# Shaping a nanobody against a corrinoid adenosyltransferase

The target is a corrinoid adenosyltransferase from Phycisphaerae, possibly a single domain of it: MPLYTRTGDDGTTGTYGGGRTEKNSARMHAVGDVDELNASIGLLQNKKFQPLQSLLFDVGADLATPLASTQVRRIDANDILFLENWIDTTDEQNEQLKVFVLPGGSLQSAQLHFSRTVCRRAERSIITLLQNGECSSELVIFVNRLSDLLFALARFANKQDGVDDIPWTPRRTEQQ

The starting binder is a 112-residue nanobody: EVQLVESGGGLVQAGGSLRLSCVASGISIGLSLIAWYRQPPGNERDWVATIYGSYLLYADSVKGRFTVSRDNAKNTLYLQMNSLEPEDTATYYCWDLGSDIWGQGTLVTVSS

Computed backbone of the complex, before any changes:
């Protein structure tokens, strides 16, 4: 008997204790992506980001809980406004950006850019869940703003560490 | 220049209450994102609570026991701590996001 069976190779999962559906798979993807995002922010080892990690636990709990349930706090417009104000406060310290930048610079900035890309993947998973009617639109808006915040924070981390952002310059043969 | 000065710490019995103050200068508390952190003896600083406008966010360890408020006229942030436990023993700091400035801290000791 091989160590693997090929059950599930078509991208579906059998019923666990009573089964799983494609809807449950989409929910688990979104929850897993947010959990990964939270872990990536934890790698920064920066206590100033603990409020974000607390909010990401709230996002995960919201995503994991069917909309009919009142057992969890739901992400709302005030949470989104909190992110927007954090973005605005952070961007007041950043220089106006006129070109694309390469993700990088200081270690903290590079890690924040990595978290930003993880956040953008989580957003796609949450959009899938929203399209199935299984989560609120506030969750999509929240993670969209969070990727903007992570970008602003990555730029700010370079400024705080005395490192310039790394501009991307198109190659001349690409006619850009 | 931004300055934050905490006060109100002291020795209190378990189950008791204490109110900390953070007086700000160089910023307007009402327009700033301000947070309370605490540093238990021999440990790193941990987040306690954040306030911005009417938005309040609390760490799970203090929800239902601690309340943040402010007085804009005195440019002062408060942390009301109720049902204190020995695990709440720490130096409490306020921190302003915009300036990245910390206060000097105020020590809270909760005896059993």
């Amino acid at each position: 008997m091989p160590l693997y069976t090929r059950t599930g190779d078509d991208g579906t999962t059998g019923t666990y204790g009573g089964g799983r559906t494609e809807k449950n798979s989409a929910r688990m993807h979104a929850v897993g992506d947010v959990d990964e995002l939270n872990a990536s922010i934890g790698l920064l080892q920066n206590k100033k980001f603990q409020p974000l990690q607390s909010l990401l636990f709230d996002v995960g709990a919201d995503l994991a809980t069917p909309l009919a349930s009142t057992q969890v706090r739901r992400i709302d417009a005030n949470d989104i406004l909190f992110l927007e104000n954090w973005i605005d406060t952070t961007d007041e310290q950043n220089e106006q950006l006129k070109v694309f930048v390469l993700p990088g610079g200081s270690l903290q900035s590079a890690q924040l850019h990595f978290s930003r890309t993880v956040c953008r993947r989580a957003e796609r998973s949450i959009i899938t869940l929203l399209q199935n009617g299984e989560c609120s639109s506030e969750l999509v808006i929240f993670v969209n703003r969070l990727s903007d915040l992570l970008f602003a924070l990555a730029r700010f981390a370079n400024k705080q560490d005395g490192v310039d952002d790394i501009p991307w310059t198109p190659r001349r043969t690409e006619q850009q | 220049e931004v300055q934050l000065v905490e006060s109100g710490g002291g020795l209190v019995q378990a189950g008791g209450s204490l109110r900390l103050s953070c007086v700000a200068s160089g910023i307007s508390i009402g327009l700033s994102l301000i947070a309370w952190y605490r540093q238990p003896p021999g440990n790193e600083r941990d987040w306690v609570a954040t306030i911005y406008g009417s938005y309040l966010l609390y760490a799970d360890s203090v929800k239902g026991r601690f309340t943040v408020s402010r007085d804009n006229a005195k440019n002062t942030l408060y942390l009301q701590m109720n049902s204190l436990e020995p695990e709440d023993t720490a130096t409490y700091y306020c921190w302003d996001l915009g300036s990245d400035i910390w206060g000097q801290g105020t020590l809270v000791t909760v005896s059993s």

Numbering runs sequentially along each chain and follows no antibody scheme. The site is largely helical. The nanobody's framework meets target Lys47, Lys48, Gln50, Pro51 and Ser54. Its CDR1 and CDR2 loops gather around target Phe82, while CDR3 reaches target Trp86, Thr89 and Gln160.

All structures and binding outcomes here are computed predictions, untested by experiment. Each variant is built from, and compared with, the best design so far, called the reference.

## Binder Leu57 and the surface around target Phe82

After L33Y+L57F, is the binder predicted to attach better than before? No, far less well. In the reference, binder Leu33 rests on target Phe82, and binder Leu57 on target Pro51 and Leu55. The variant cannot be placed reliably, so its contacts are unknown. The aromatic rings may crowd spaces that suit leucine, but neither replacement can be blamed alone.

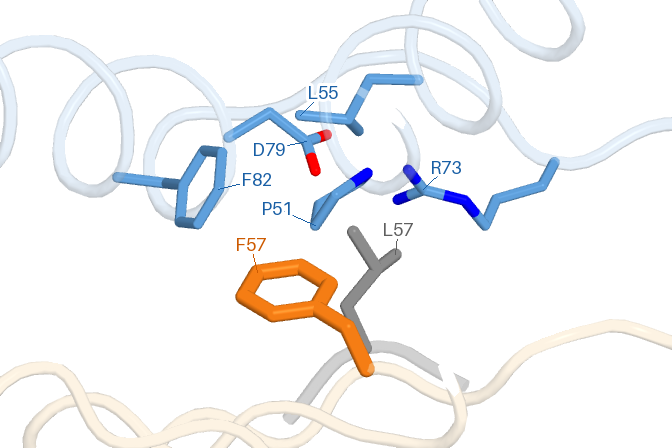
L57F is shown near target Pro51, Leu55 and Phe82, with the old side chain gray, the new one orange and target residues blue. Each close-up shows one of several predicted models, with close polar atoms joined by dashes; some don't hold up in repeat predictions, and the text doesn't count them.

Does L57S+Y58F leave the target more firmly bound in the prediction? No, far less firmly. Serine removes most of the nonpolar surface that binder Leu57 offers target Pro51 and Leu55, whereas binder Tyr58 only grazes target Ser54. That makes L57S the likelier cause, though no dependable arrangement emerges to check this.

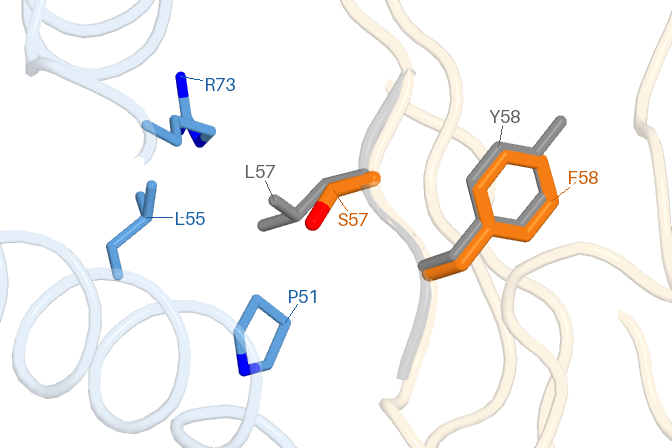
L57S+Y58F is overlaid on the reference pose, beside target Pro51, Leu55 and Arg73.

True or false: T50I+L57I strengthens predicted binding. False; it gets weaker. Binder Thr50 lies against target Phe82 in the reference, and the variant's placement is uncertain. Isoleucine adds bulk and removes a hydroxyl at position 50, and branches closer to the backbone at 57. Either change could disturb the fit.

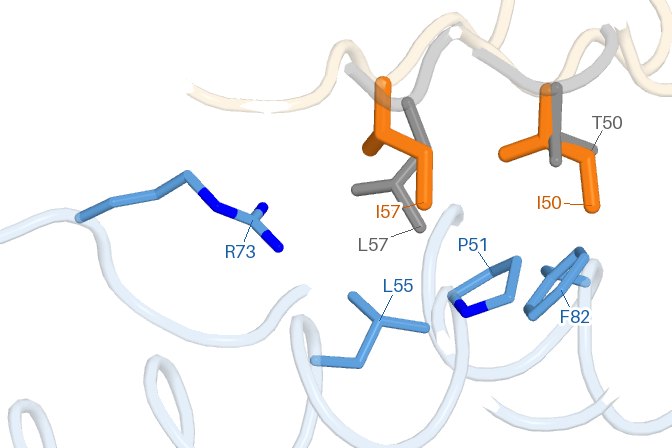
T50I+L57I appears with target Pro51, Leu55, Arg73 and Phe82.

## CDR3 beside target Thr89

Does G98N make this a weaker binder in the model? No, a stronger one, and it becomes the reference. Binder Gly98 only brushes target Thr89 and Gln93. Asn98 nestles against Thr89 and hydrogen-bonds to it, and also gains a backbone hydrogen bond with Gln93. These polar links appear to outweigh binder Leu97's lost contact with Thr89.

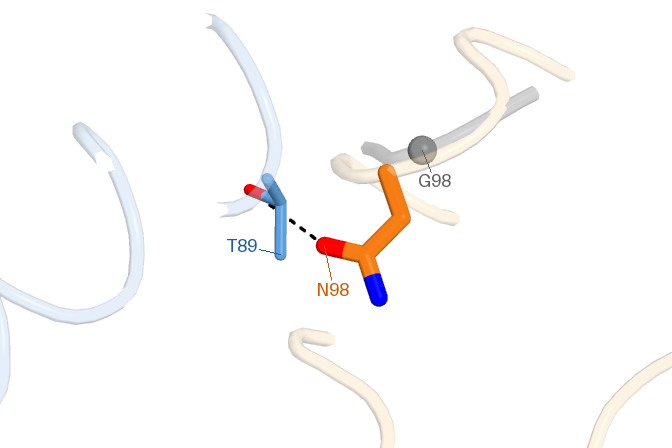
G98N is shown beside target Thr89.

## Nonpolar and charged contacts across the loops

What is the predicted outcome of L33F+L57F? A large reduction in binding. Binder Leu33 now touches target Phe82, Asn85 and Trp86 in the reference, and binder Leu57 still covers target Pro51 and Leu55. With phenylalanines, no convincing complex forms. Crowding is again plausible at either position.

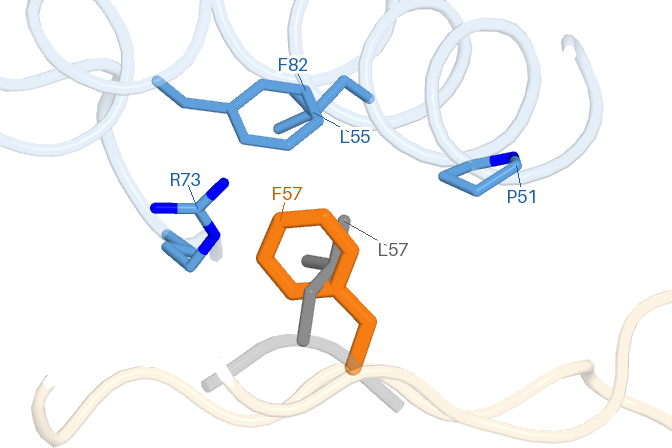
L57F appears among target Pro51, Leu55, Arg73 and Phe82.

Is the binder expected to attach better after Y52R+D100G? No, much less well. Binder Tyr52 contacts and hydrogen-bonds to target Asn85, while binder Asp100 makes a salt bridge with target Lys48 and a hydrogen bond with target Gln160. Glycine has no side chain to do that work, but the variant lacks a reliable pose and arginine's share is unknown.

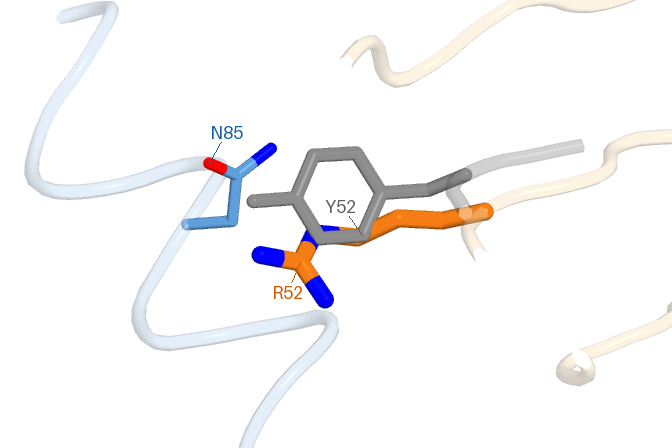
Y52R is shown beside target Asn85.

Does D100N alone hold the target more firmly in the model? No, far less firmly. Asparagine keeps roughly the shape of binder Asp100 but drops the charge that pairs with target Lys48. The variant has no trustworthy placement, and so large an effect from so small a change suggests that the charge matters.

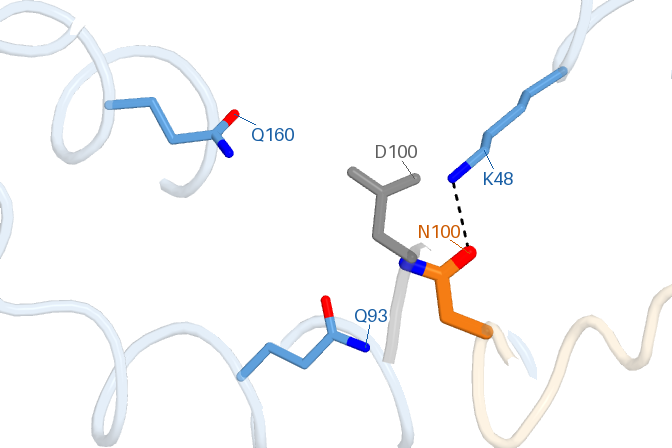
D100N appears with target Lys48, Gln93 and Gln160.

True or false: L57D strengthens computed binding. False; it gets far weaker. The new contacts cannot be read with confidence. A carboxylate is costly to bury, so it probably suits nonpolar target Pro51 and Leu55 much less than binder Leu57 does.

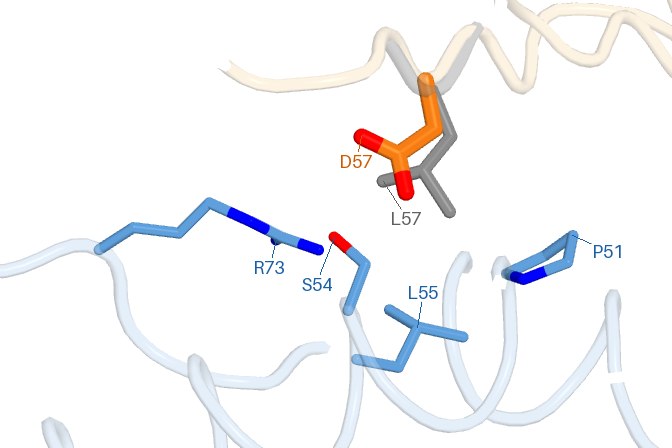
L57D is overlaid on the reference pose, near target Pro51, Ser54, Leu55 and Arg73.

## CDR2 and CDR3 around target Asn85 and Trp86

Does G53K weaken predicted binding? No, it strengthens it, and Lys53 joins Asn98 in the reference. Neither glycine nor lysine at binder position 53 touches the target consistently, so the contacts do not explain the gain. Replacing a flexible glycine might steady the loop.

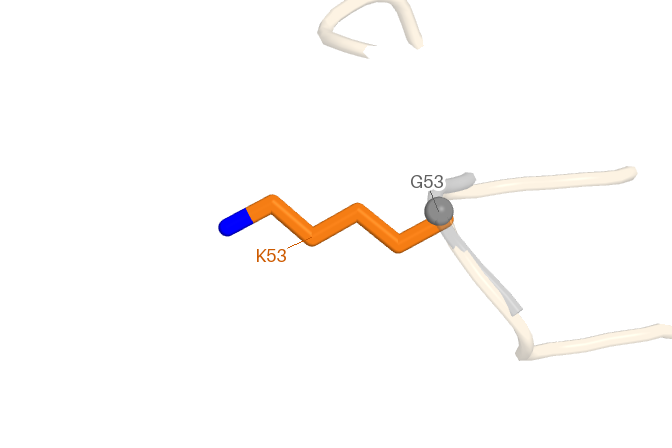
G53K is shown with no target residue close enough to draw.

What does L97F do to modelled binding? It reduces it. Binder Leu97 lies against both target Lys48 and Trp86, whereas Phe97 keeps only Trp86. In this setting, the larger ring seems to give up a contact without finding another.

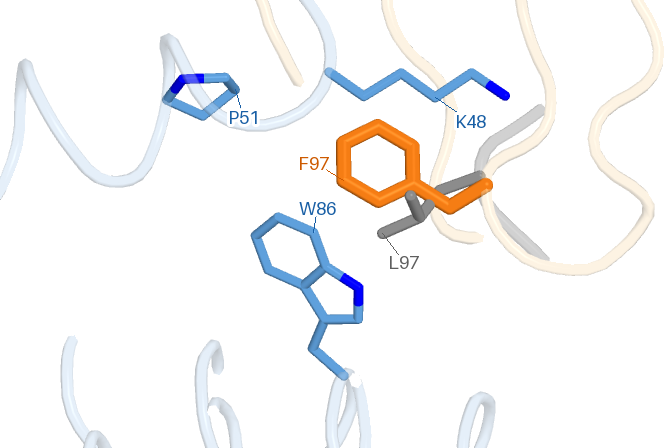
L97F appears with target Lys48, Pro51 and Trp86.

After Y52N, is attachment predicted to be better? No, it is worse. Binder Asn52 keeps tyrosine's contact and hydrogen bond with target Asn85, and also touches target Phe82 and bonds to its backbone. Elsewhere, however, binder Leu33 leaves Phe82, binder Asp46 loses its salt bridge to target Lys47, and binder Asn98 loses its bond to target Gln93. Binder Lys63 also nears the like-charged target Arg73. These costs apparently exceed the local gains.

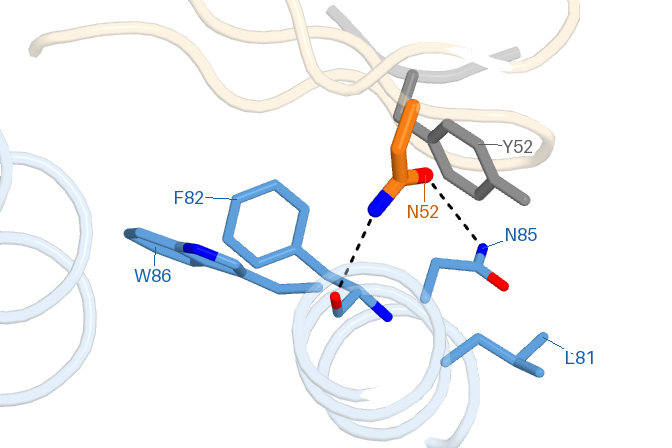
Y52N is shown among target Leu81, Phe82, Asn85 and Trp86.

Is Y52L expected to leave the target more firmly bound than the reference does? Yes, more firmly, and it is carried forward. Binder Leu52 trades the hydrogen bond to target Asn85 for packing across target Phe82, Asn85 and Trp86. Binder Lys53 now reaches Asn85 too, although binder Asn98 loses its bond to target Gln93. A compact hydrophobic side chain seems to suit this aromatic patch better than tyrosine or asparagine.

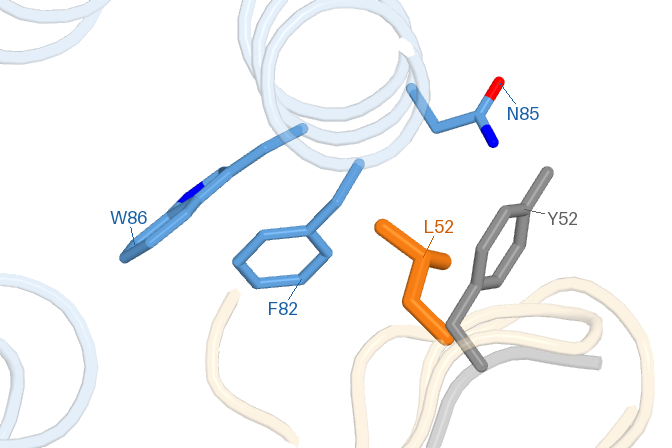
Y52L appears with target Phe82, Asn85 and Trp86.

## CDR2 along target Asn78 to Asn85

True or false: Y55N strengthens modelled binding. False; it gets weaker. Binder Tyr55 lies across target Asn78, Asp79 and Phe82 and hydrogen-bonds to Asp79. Asn55 instead touches target Leu81 and Phe82, bonding to Asn85 and the backbone of Asn78. Binder Asp46 loses its salt bridge to target Lys47 and binder Asn98 leaves target Thr89, which suggests a shift across the interface.

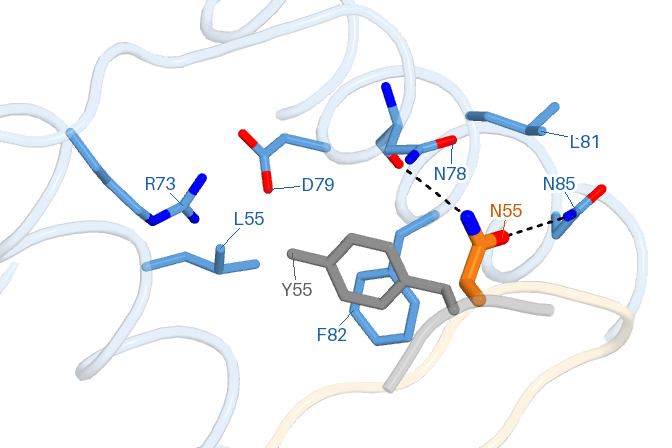
Y55N is shown with target Asn78, Asp79, Leu81, Phe82 and Asn85.

Does Y55F make a weaker binder in the prediction? Yes, a far weaker one. Only a hydroxyl is removed, yet the ring leaves target Asn78 and Asp79 to lie on Leu81, Phe82 and Asn85. The same links to target Lys47 and Thr89 disappear. Both replacements lose the hydrogen bond to Asp79, so tyrosine's hydroxyl probably helps to position the binder.

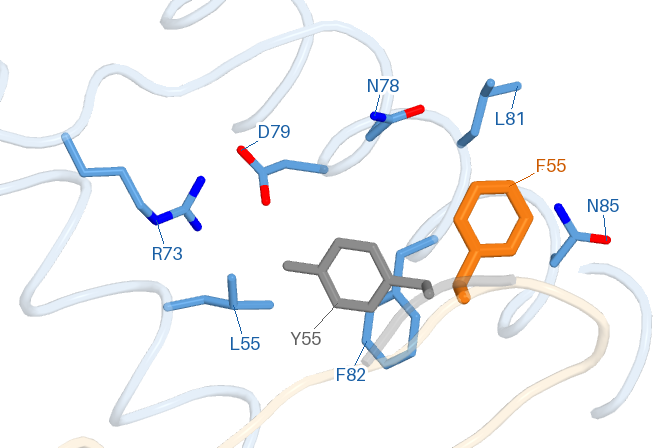
Y55F appears among target Asn78, Asp79, Leu81, Phe82 and Asn85.

What is the computed outcome of K53L? A reduction in binding. Lysine and leucine at binder position 53 both rest on target Asn85, so the contacts offer no explanation. Lysine's charge or tolerance of water may matter.

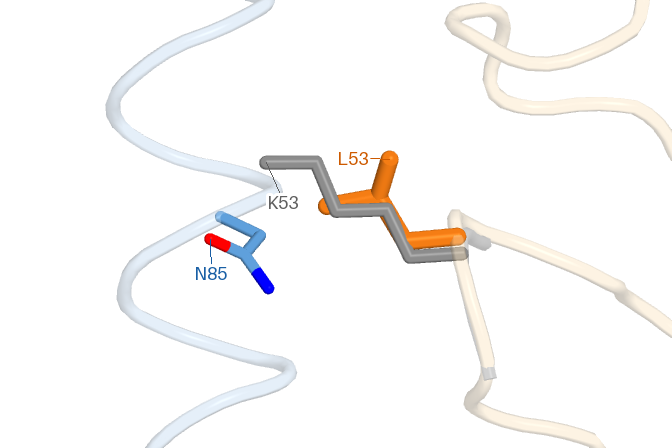
K53L is shown beside target Asn85.

## The loops facing target Thr89 and Leu55

After L31T, does the modelled binder attach better? No, about as before, and the reference keeps Leu31. Either side chain only skims target Thr89, which may be why size and polarity make little difference here.

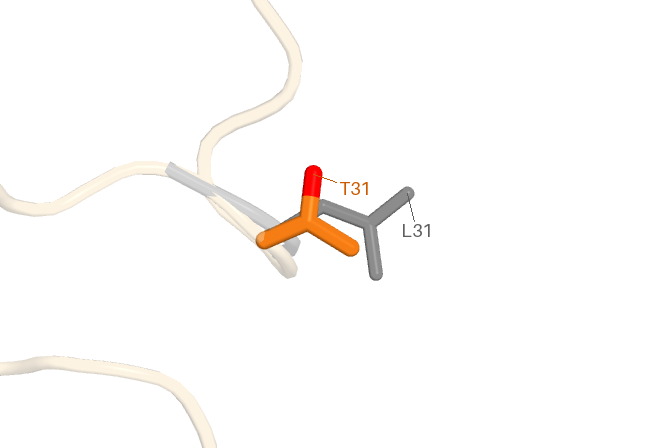
L31T is shown with no target residue within drawing range.

Is L57W predicted to grip the target more firmly? No, far less firmly. Tryptophan is much larger than the leucine that fits against target Pro51 and Leu55, and the variant finds no reliable position. Together with L57D, this suggests that both size and nonpolar character count at binder position 57.

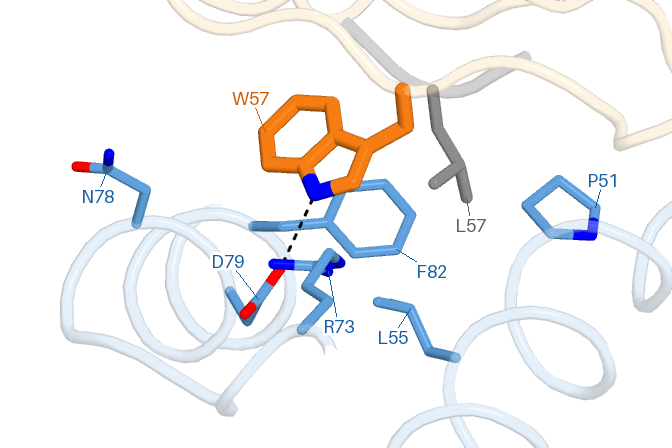
L57W appears with target Pro51, Leu55, Arg73 and Phe82.

True or false: I34N+L97F strengthens predicted binding. True, it improves, and both replacements enter the reference. Binder Leu97 by now touches only target Lys48, whereas Phe97 settles among target Trp86, Thr89, Thr90, Leu153 and Phe156, a largely nonpolar setting suited to a ring. Binder Leu31 gains a backbone hydrogen bond with target Thr89, and binder Asp100 recovers its links to target Lys48 and Gln160, while binder Asn98 stops packing against Thr89.

Binder position 34 makes no lasting target contact before or after. Since L97F alone lowers predicted binding in an earlier reference, Asn34 may help the ring settle from within the nanobody. Leu52 has also arrived since then, so the cause is not isolated.

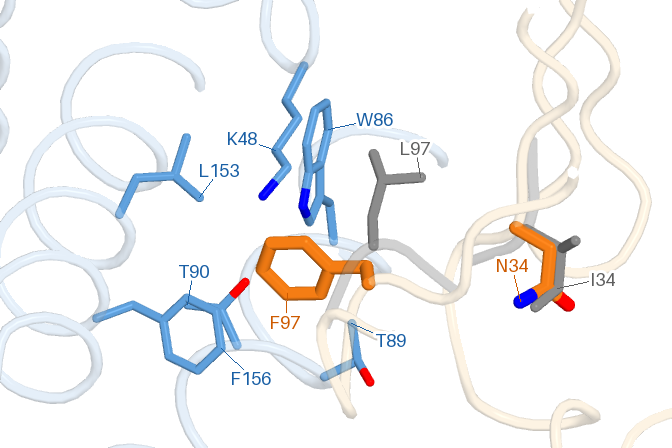
I34N+L97F is shown with target Trp86, Thr89, Thr90, Leu153 and Phe156.

## The whole interface

The best design carries I34N+Y52L+G53K+L97F+G98N. Its interface is modelled with confidence, and it is predicted to bind far better than the start.

Its sequence is: EVQLVESGGGLVQAGGSLRLSCVASGISIGLSLNAWYRQPPGNERDWVATILKSYLLYADSVKGRFTVSRDNAKNTLYLQMNSLEPEDTATYYCWDFNSDIWGQGTLVTVSS

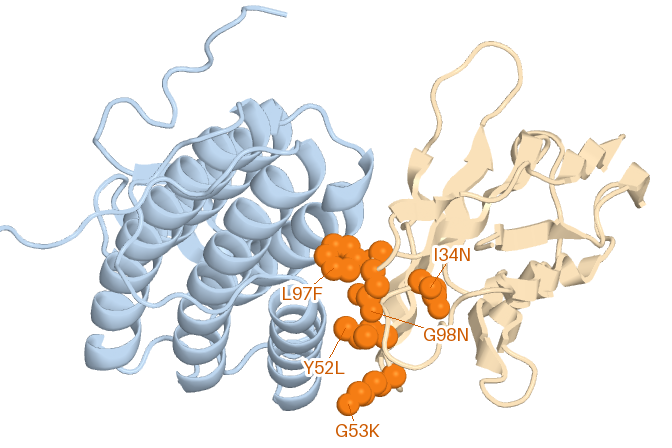
The final complex shows the target in pale blue and the binder in pale orange, with side chains that differ from the start as orange spheres.

The predictions favor closely fitted hydrophobic side chains: binder Leu57 on target Pro51 and Leu55, and binder Leu33 and Leu52 on target Phe82 and Trp86. Binder Phe97 extends this packing to target Leu153 and Phe156, but is favored only in the design that also has Asn34 and Leu52.

They also favor specific polar partners: binder Tyr55 with its hydroxyl for target Asp79, a negatively charged Asp100 for target Lys48, and Asn98 for target Thr89. Lysine is preferred at binder position 53, for unclear reasons. Framework Tyr37, Glu44, Asp46, Trp47 and Trp102, with CDR3 Trp95, hold the target stretch from Lys47 to Ser54, though no variant tests them.

The changes to avoid, by these predictions, are charge or extra bulk at binder position 57, asparagine at 52, leucine at 53, loss of the tyrosine hydroxyl at 55 and loss of the negative charge at 100.